# A nanobody against endoribonuclease YbeY

A histidine on one helix of endoribonuclease YbeY, from a Berkelbacteria bacterium, meets two loops of the nanobody examined here. Structures and binding effects alike are computed, and none has been tested experimentally.

Target sequence: MSHVIELVEDVRSPVSHDVLAKHLRQILDANFHQFATVEVLMTTDAKIQELNRIHRAKDTVTDVLSFPTAIDSEQGLVVPELTKTVYLGTIVISIPQAKRQIGHFGQDLSAEVLGLAEHGLRHLLGHDHDEDGQWKE

Starting nanobody: QVQLQESGGGLVQPGGSLRLSCAASGSLLEYYSVGWYRQAPGKQRELVAAISLLGSTAYADSVKGRFTISRDNAKNTVYLQMNSLKPEDTAVYYCTARTYGRGEQYWGQGTQVTVSS

The two are predicted to dock like this:
């Protein structure tokens, strides 16, 4: 078994699925003791802005958002475990914003996007615990 | 805010099939994680199936292999296809959508599914 990296492209990714998956698997291997599924969306300014507005109450473009998949246990609900991997969540990246900020995480668009994906993944990994070992916002 | 309305419930014999629909208005379901829950009389509400922002699905063990959740973004609708229905599937089924950062969860009014001979 291995970590599953799913890539969805609203806009063309500047990095191939293979390159992205290799990069994120290395981080998961070093930081997560189970096999994980991570979804990555390469998208537009408009979509990431709307997600930011709906989920964070911020109506502005941002470079990357991370969405944990765990359901809030305070409501007495349990997310069923998937048979082969643990769903960590979804990383959403605006490619137009990544273009405008080249140099923040990498020297070109491909390196910037890989850096954003890593940043988003580290955020998901930091959301594995809350006050009782559960994820919290 | 999103408003949700379930439909497609009814009376069906054991072994039969139903397809539930969850139509949304006021916002697009493609921007939410969406779930189906059910509640039988005298029992706690339980998660049946969920679909992520990008279409990954999860199922309760009791329905795995029999139920399929899907999303049609063009129709702003989430479906629950229920096959090989059993009497223990009898419940009110609820569609829900949730935000992550705000902790808000939106519920439909529910649709009754009754599996009986």

Numbering runs sequentially along each chain, without an antibody scheme. The histidine, target H55, contacts the binder's CDR1 and CDR3 loops. CDR2 lies against the target's strands, around E39. Each mutant is built on the baseline, the best design so far.

## Y31F + R102P

Against the baseline, the Y31F + R102P mutant is predicted to bind more weakly. In CDR1, F31 keeps tyrosine's packing on target K47, E50, L51 and I54 and its backbone hydrogen bond to H55. In CDR3, proline gives up arginine's contacts with target H55 and A57. The pose shifts, and binder G101 loses its backbone bond to H55, perhaps because proline constrains the loop.

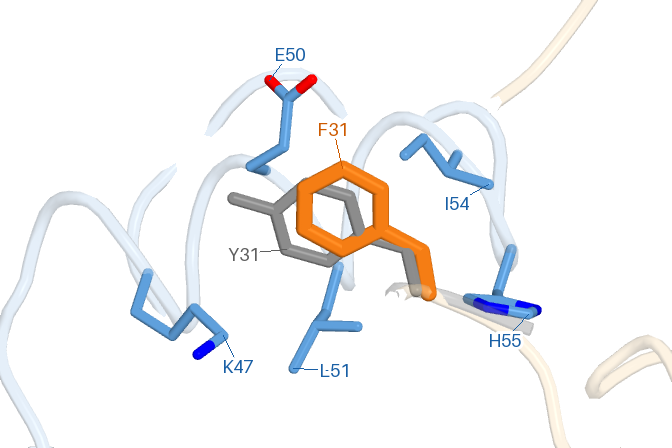
Y31F beside target K47, E50, L51, I54 and H55, with the old side chain gray, the new one orange and target residues blue. Only one of the repeated predictions is pictured each time, with dashes for its possible hydrogen bonds; the text goes by what most predictions agree on, which may be fewer bonds.

## L54W + T99S + G101Q

These mutations make predicted binding far worse. Binder L54 had packed against target V8, E39, L41 and T90, while binder T99 and G101 met H55. The mutant has no reliable pose. Tryptophan may be too bulky for the strand surface, but the CDR3 changes could also be responsible.

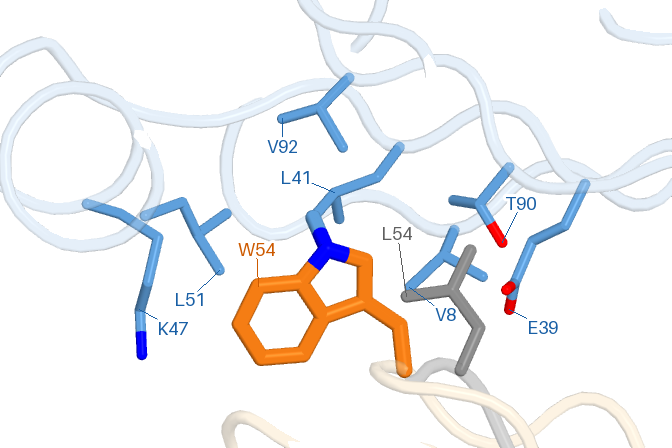
L54W with target V8, E39, L41 and T90.

## Y31F + S56V

When Y31F + S56V is introduced, predicted binding is essentially unchanged. F31 again reproduces tyrosine's contacts, suggesting that the hydroxyl is dispensable. In CDR2, valine trades serine's side-chain hydrogen bond to target E39 for packing, keeps the backbone bond and loses contact with target Y87. The baseline stays.

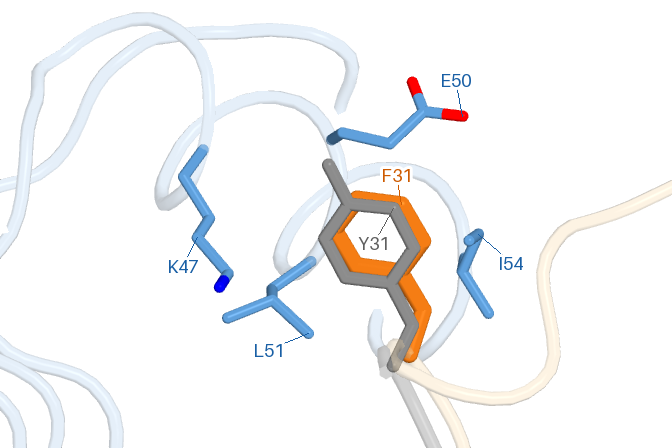
Y31F beside target K47, E50, L51 and I54.

## Y31F + G55R

This mutant is predicted to bind more tightly than the baseline. Binder G55 had no stable contact, whereas arginine forms a salt bridge with target E6 and a backbone hydrogen bond to E39. F31 conserves the existing contacts, so the positive charge on this acidic patch is the likelier source of the gain. Both mutations carry forward.

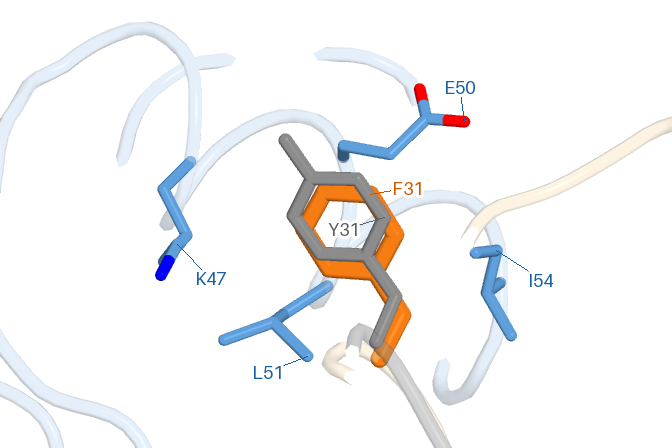
Y31F with target K47, E50, L51 and I54.

## F31Y + S33W + T99M

The three mutations greatly weaken predicted binding. Restoring tyrosine leaves the contacts at binder position 31 intact. In CDR1, S33 only grazed target I71, while tryptophan reaches L77. In CDR3, methionine largely loses threonine's packing on target H55. The pose shifts and binder A50 leaves target I71, suggesting that the larger side chains displace the nanobody.

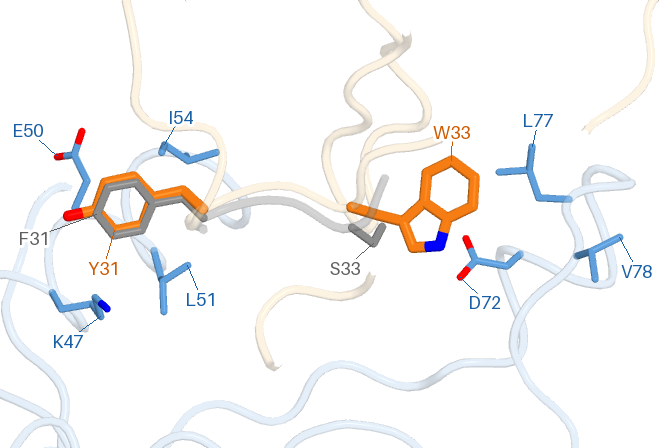
F31Y and S33W with target K47, E50, L51, I54 and L77.

## L54V + R98E

With L54V + R98E, predicted binding improves. The shorter valine retains target V8, E39 and L41 but loses T90. Binder position 98, in CDR3, remains peripheral, and binder T99 stops packing on target H55. The contacts do not explain the gain, although removing arginine ends a faint contact with target D72. Both mutations enter the baseline.

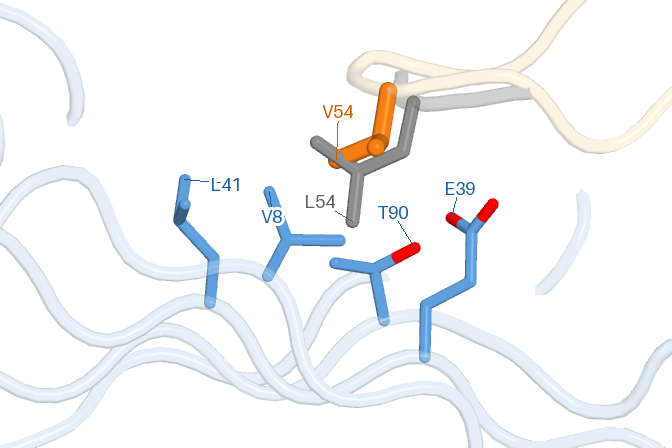
L54V against target V8, E39, L41 and T90.

## S56V + Q105E

The mutant and the baseline are expected to bind about equally. Valine again loses the side-chain hydrogen bond to target E39, while keeping the backbone bond and packing on E39 and Y87. Binder position 105, in CDR3, makes no lasting contact with either side chain. Serine's hydroxyl appears replaceable here, but neither mutation is kept.

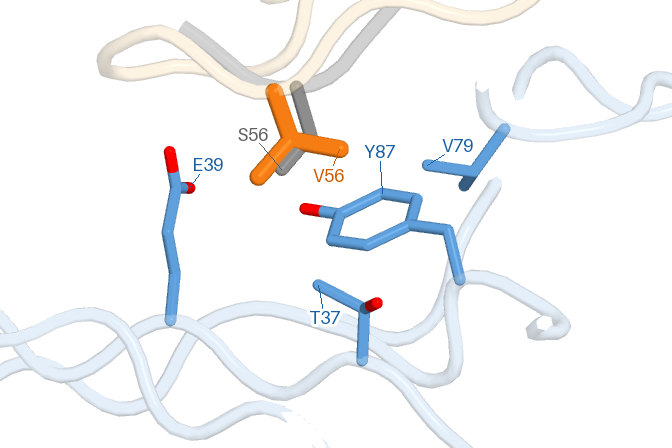
S56V with target T37, E39, V79 and Y87.

## S33L + V54I

This pair makes modeled binding far worse. Binder S33 had brushed target A70, and binder V54 had rested on target V8, E39 and L41. No dependable pose emerges. Leucine may crowd position 33, as tryptophan may have done. Size alone is a poor explanation at position 54, where leucine was accommodated, though isoleucine's shape could matter.

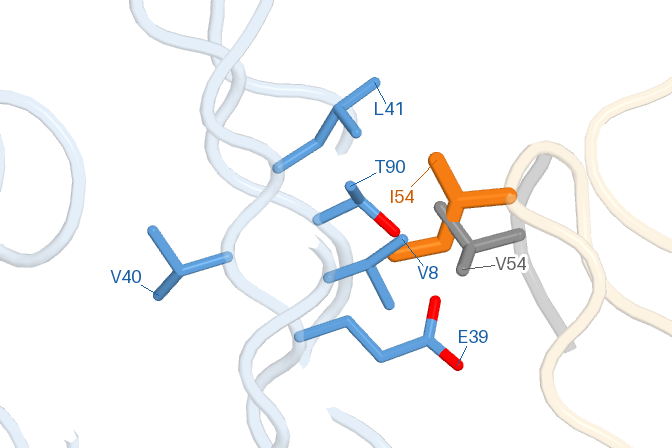
V54I with target V8, E39, L41 and T90.

## F31R + R102K

When these mutations are introduced, predicted binding falls sharply. The mutant cannot be placed with confidence. Arginine removes the ring that lay across target K47, E50, L51 and I54, putting a charge against a partly nonpolar helix face. That seems more disruptive than R102K, which conserves the charge beside target H55, but the effects are not separated.

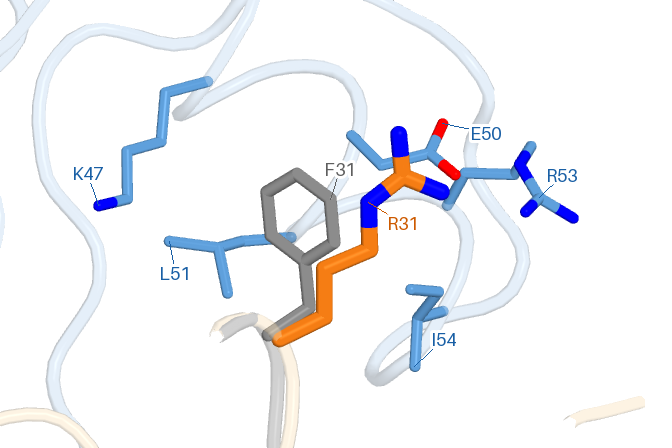
F31R, laid onto the earlier design's pose, with target K47, E50, L51 and I54.

## S33P + G101M + R102P

Relative to the baseline, this mutant is predicted to bind more tightly. Compact P33 packs on target A70, which serine only brushed. Methionine covers target H55, R56 and A57, where glycine had little contact left. P102 loses arginine's contact with H55, but binder T99 regains its own, and binder Y100 adds a hydrogen bond to the backbone of target P68.

R102P also appeared in a mutant predicted to be weaker, so its value may depend on its neighbors, with methionine now covering the surface that arginine vacates. All three mutations carry forward.

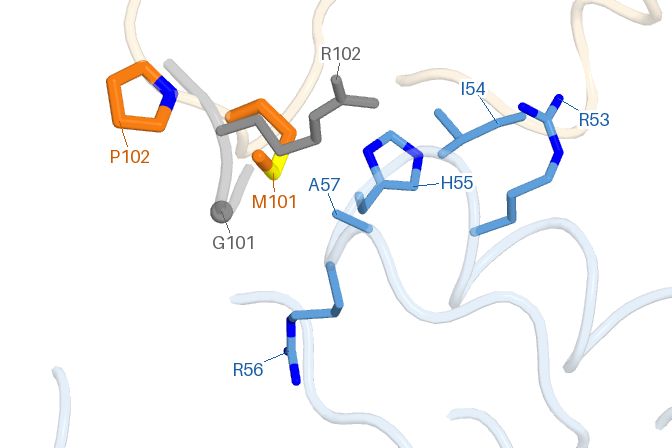
G101M and R102P beside target H55, R56 and A57.

## R55G + M101L

These mutations make predicted binding much worse. Leucine touches the same target residues as methionine, but glycine forfeits the salt bridge to target E6 and the backbone bond to E39. The pose shifts, and binder P33 and A50 lose target A70 and I71. Removal of the arginine is the more plausible cause.

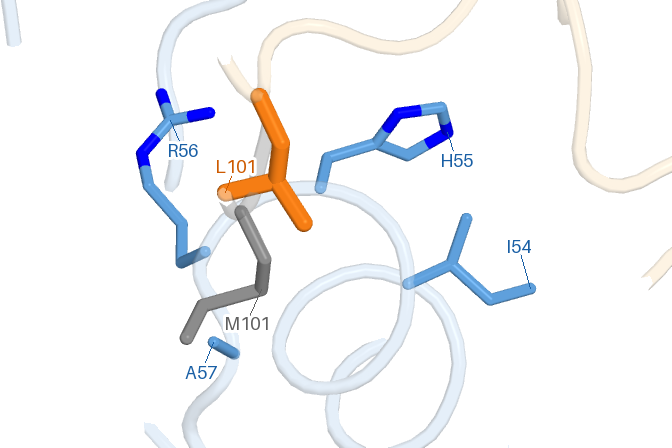
M101L beside target I54, H55, R56 and A57.

## Y32F + S52L + Y59F

With these three mutations, predicted binding is weakened. In CDR1, F32 still packs on target I54. In CDR2, leucine gains target V79 but loses serine's hydrogen bond to E39, and F59 loses the backbone bond to target V78. Tyrosine's hydroxyl played no part in that bond, so its loss probably reflects the accompanying shift in pose.

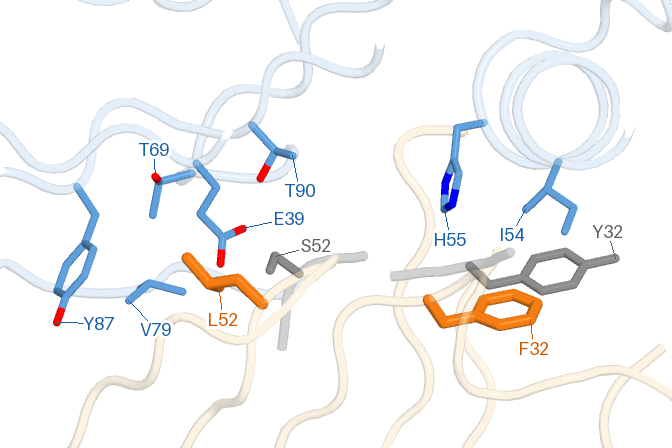
S52L and Y32F with target E39, I54, V79 and Y87.

## L53R + A58V

This CDR2 mutant is expected to bind far more weakly than the baseline. Arginine still contacts target F67 but brings a charge to a nonpolar contact. Valine meets target P80 in place of alanine's partners, I71 and L77. The pose moves, and the binder's framework K64 loses both its packing on target V78 and its salt bridge to E81. Charge, crowding or both could be responsible.

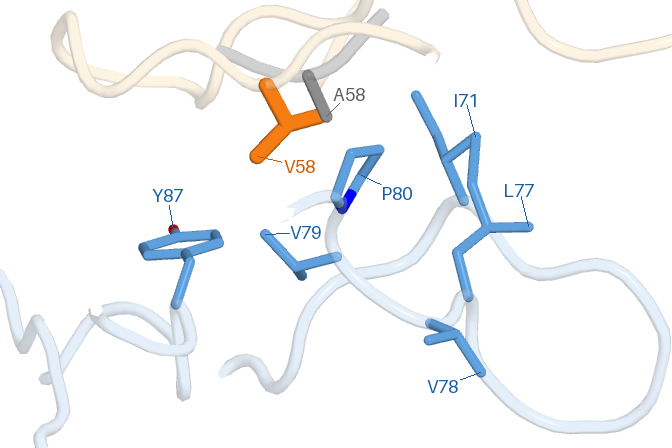
A58V with target I71, L77, V78 and P80.

## E30Q + A50Y + Y100T

Together these mutations make predicted binding far worse. In CDR1, neutral glutamine loses the salt bridge to target K47. In CDR2, Y50 packs on target Y87 instead of I71. In CDR3, threonine retains target F67 and P68 but loses tyrosine's contacts with H55 and its hydrogen bond to P68. With losses in all three loops, no single mutation can be blamed.

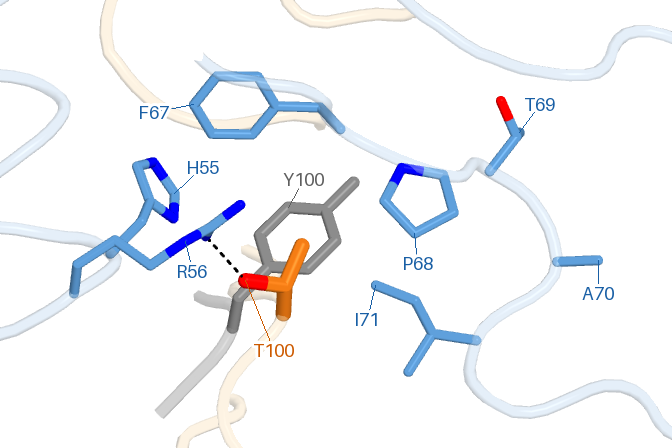
Y100T with target H55, F67 and P68.

## R55G + S56V

When R55G + S56V is introduced, predicted binding is greatly weakened. The salt bridge to target E6 disappears, as do both positions' hydrogen bonds to E39, although valine packs on E39 and Y87. S56V was tolerated in earlier mutants, while both mutants carrying R55G fare badly. This points to the arginine as an anchor.

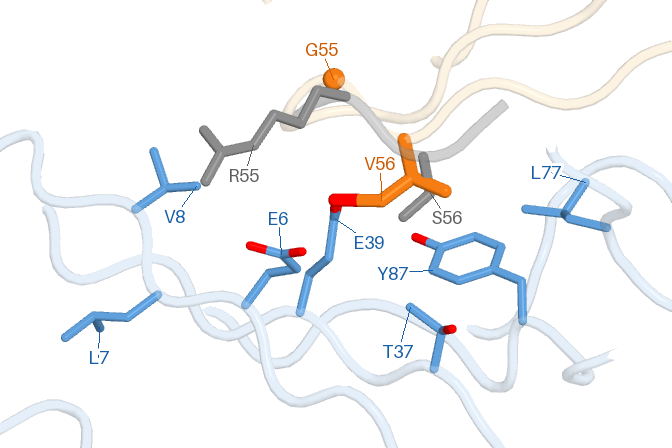
S56V and R55G with target E6, V8, E39 and Y87.

## What the target favors

The best design carries Y31F + S33P + L54V + G55R + R98E + G101M + R102P. It is predicted to bind far better than the starting nanobody, and its interface is modeled with confidence.

Final nanobody: QVQLQESGGGLVQPGGSLRLSCAASGSLLEFYPVGWYRQAPGKQRELVAAISLVRSTAYADSVKGRFTISRDNAKNTVYLQMNSLKPEDTAVYYCTAETYMPGEQYWGQGTQVTVSS

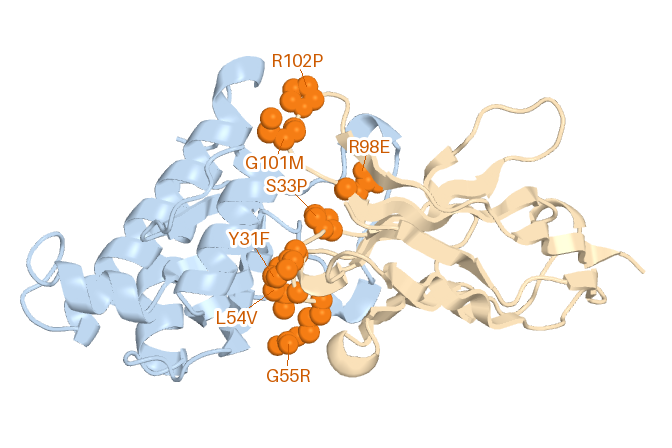
The final complex, with the target pale blue, the binder pale orange and side chains that differ from the start as orange spheres.

On the target's strands, the predictions favor an arginine at binder position 55 to pair with target E6, and a small polar residue at 52 to bond with E39. Binder position 56 accepts serine or valine, and a modest aliphatic residue at 54 suits target V8.

Around target H55, they favor aromatic rings at binder positions 31 and 100 and methionine at 101. Compact residues at binder positions 33, 50 and 58 fit the loop bearing target A70, I71 and L77. Binder E30 and K64 add salt bridges to target K47 and E81.

The predictions disfavor removing the binder's R55, enlarging those compact residues, or placing charge at the packing positions 31 and 53. Because every mutant combines several changes, each of these preferences remains an inference.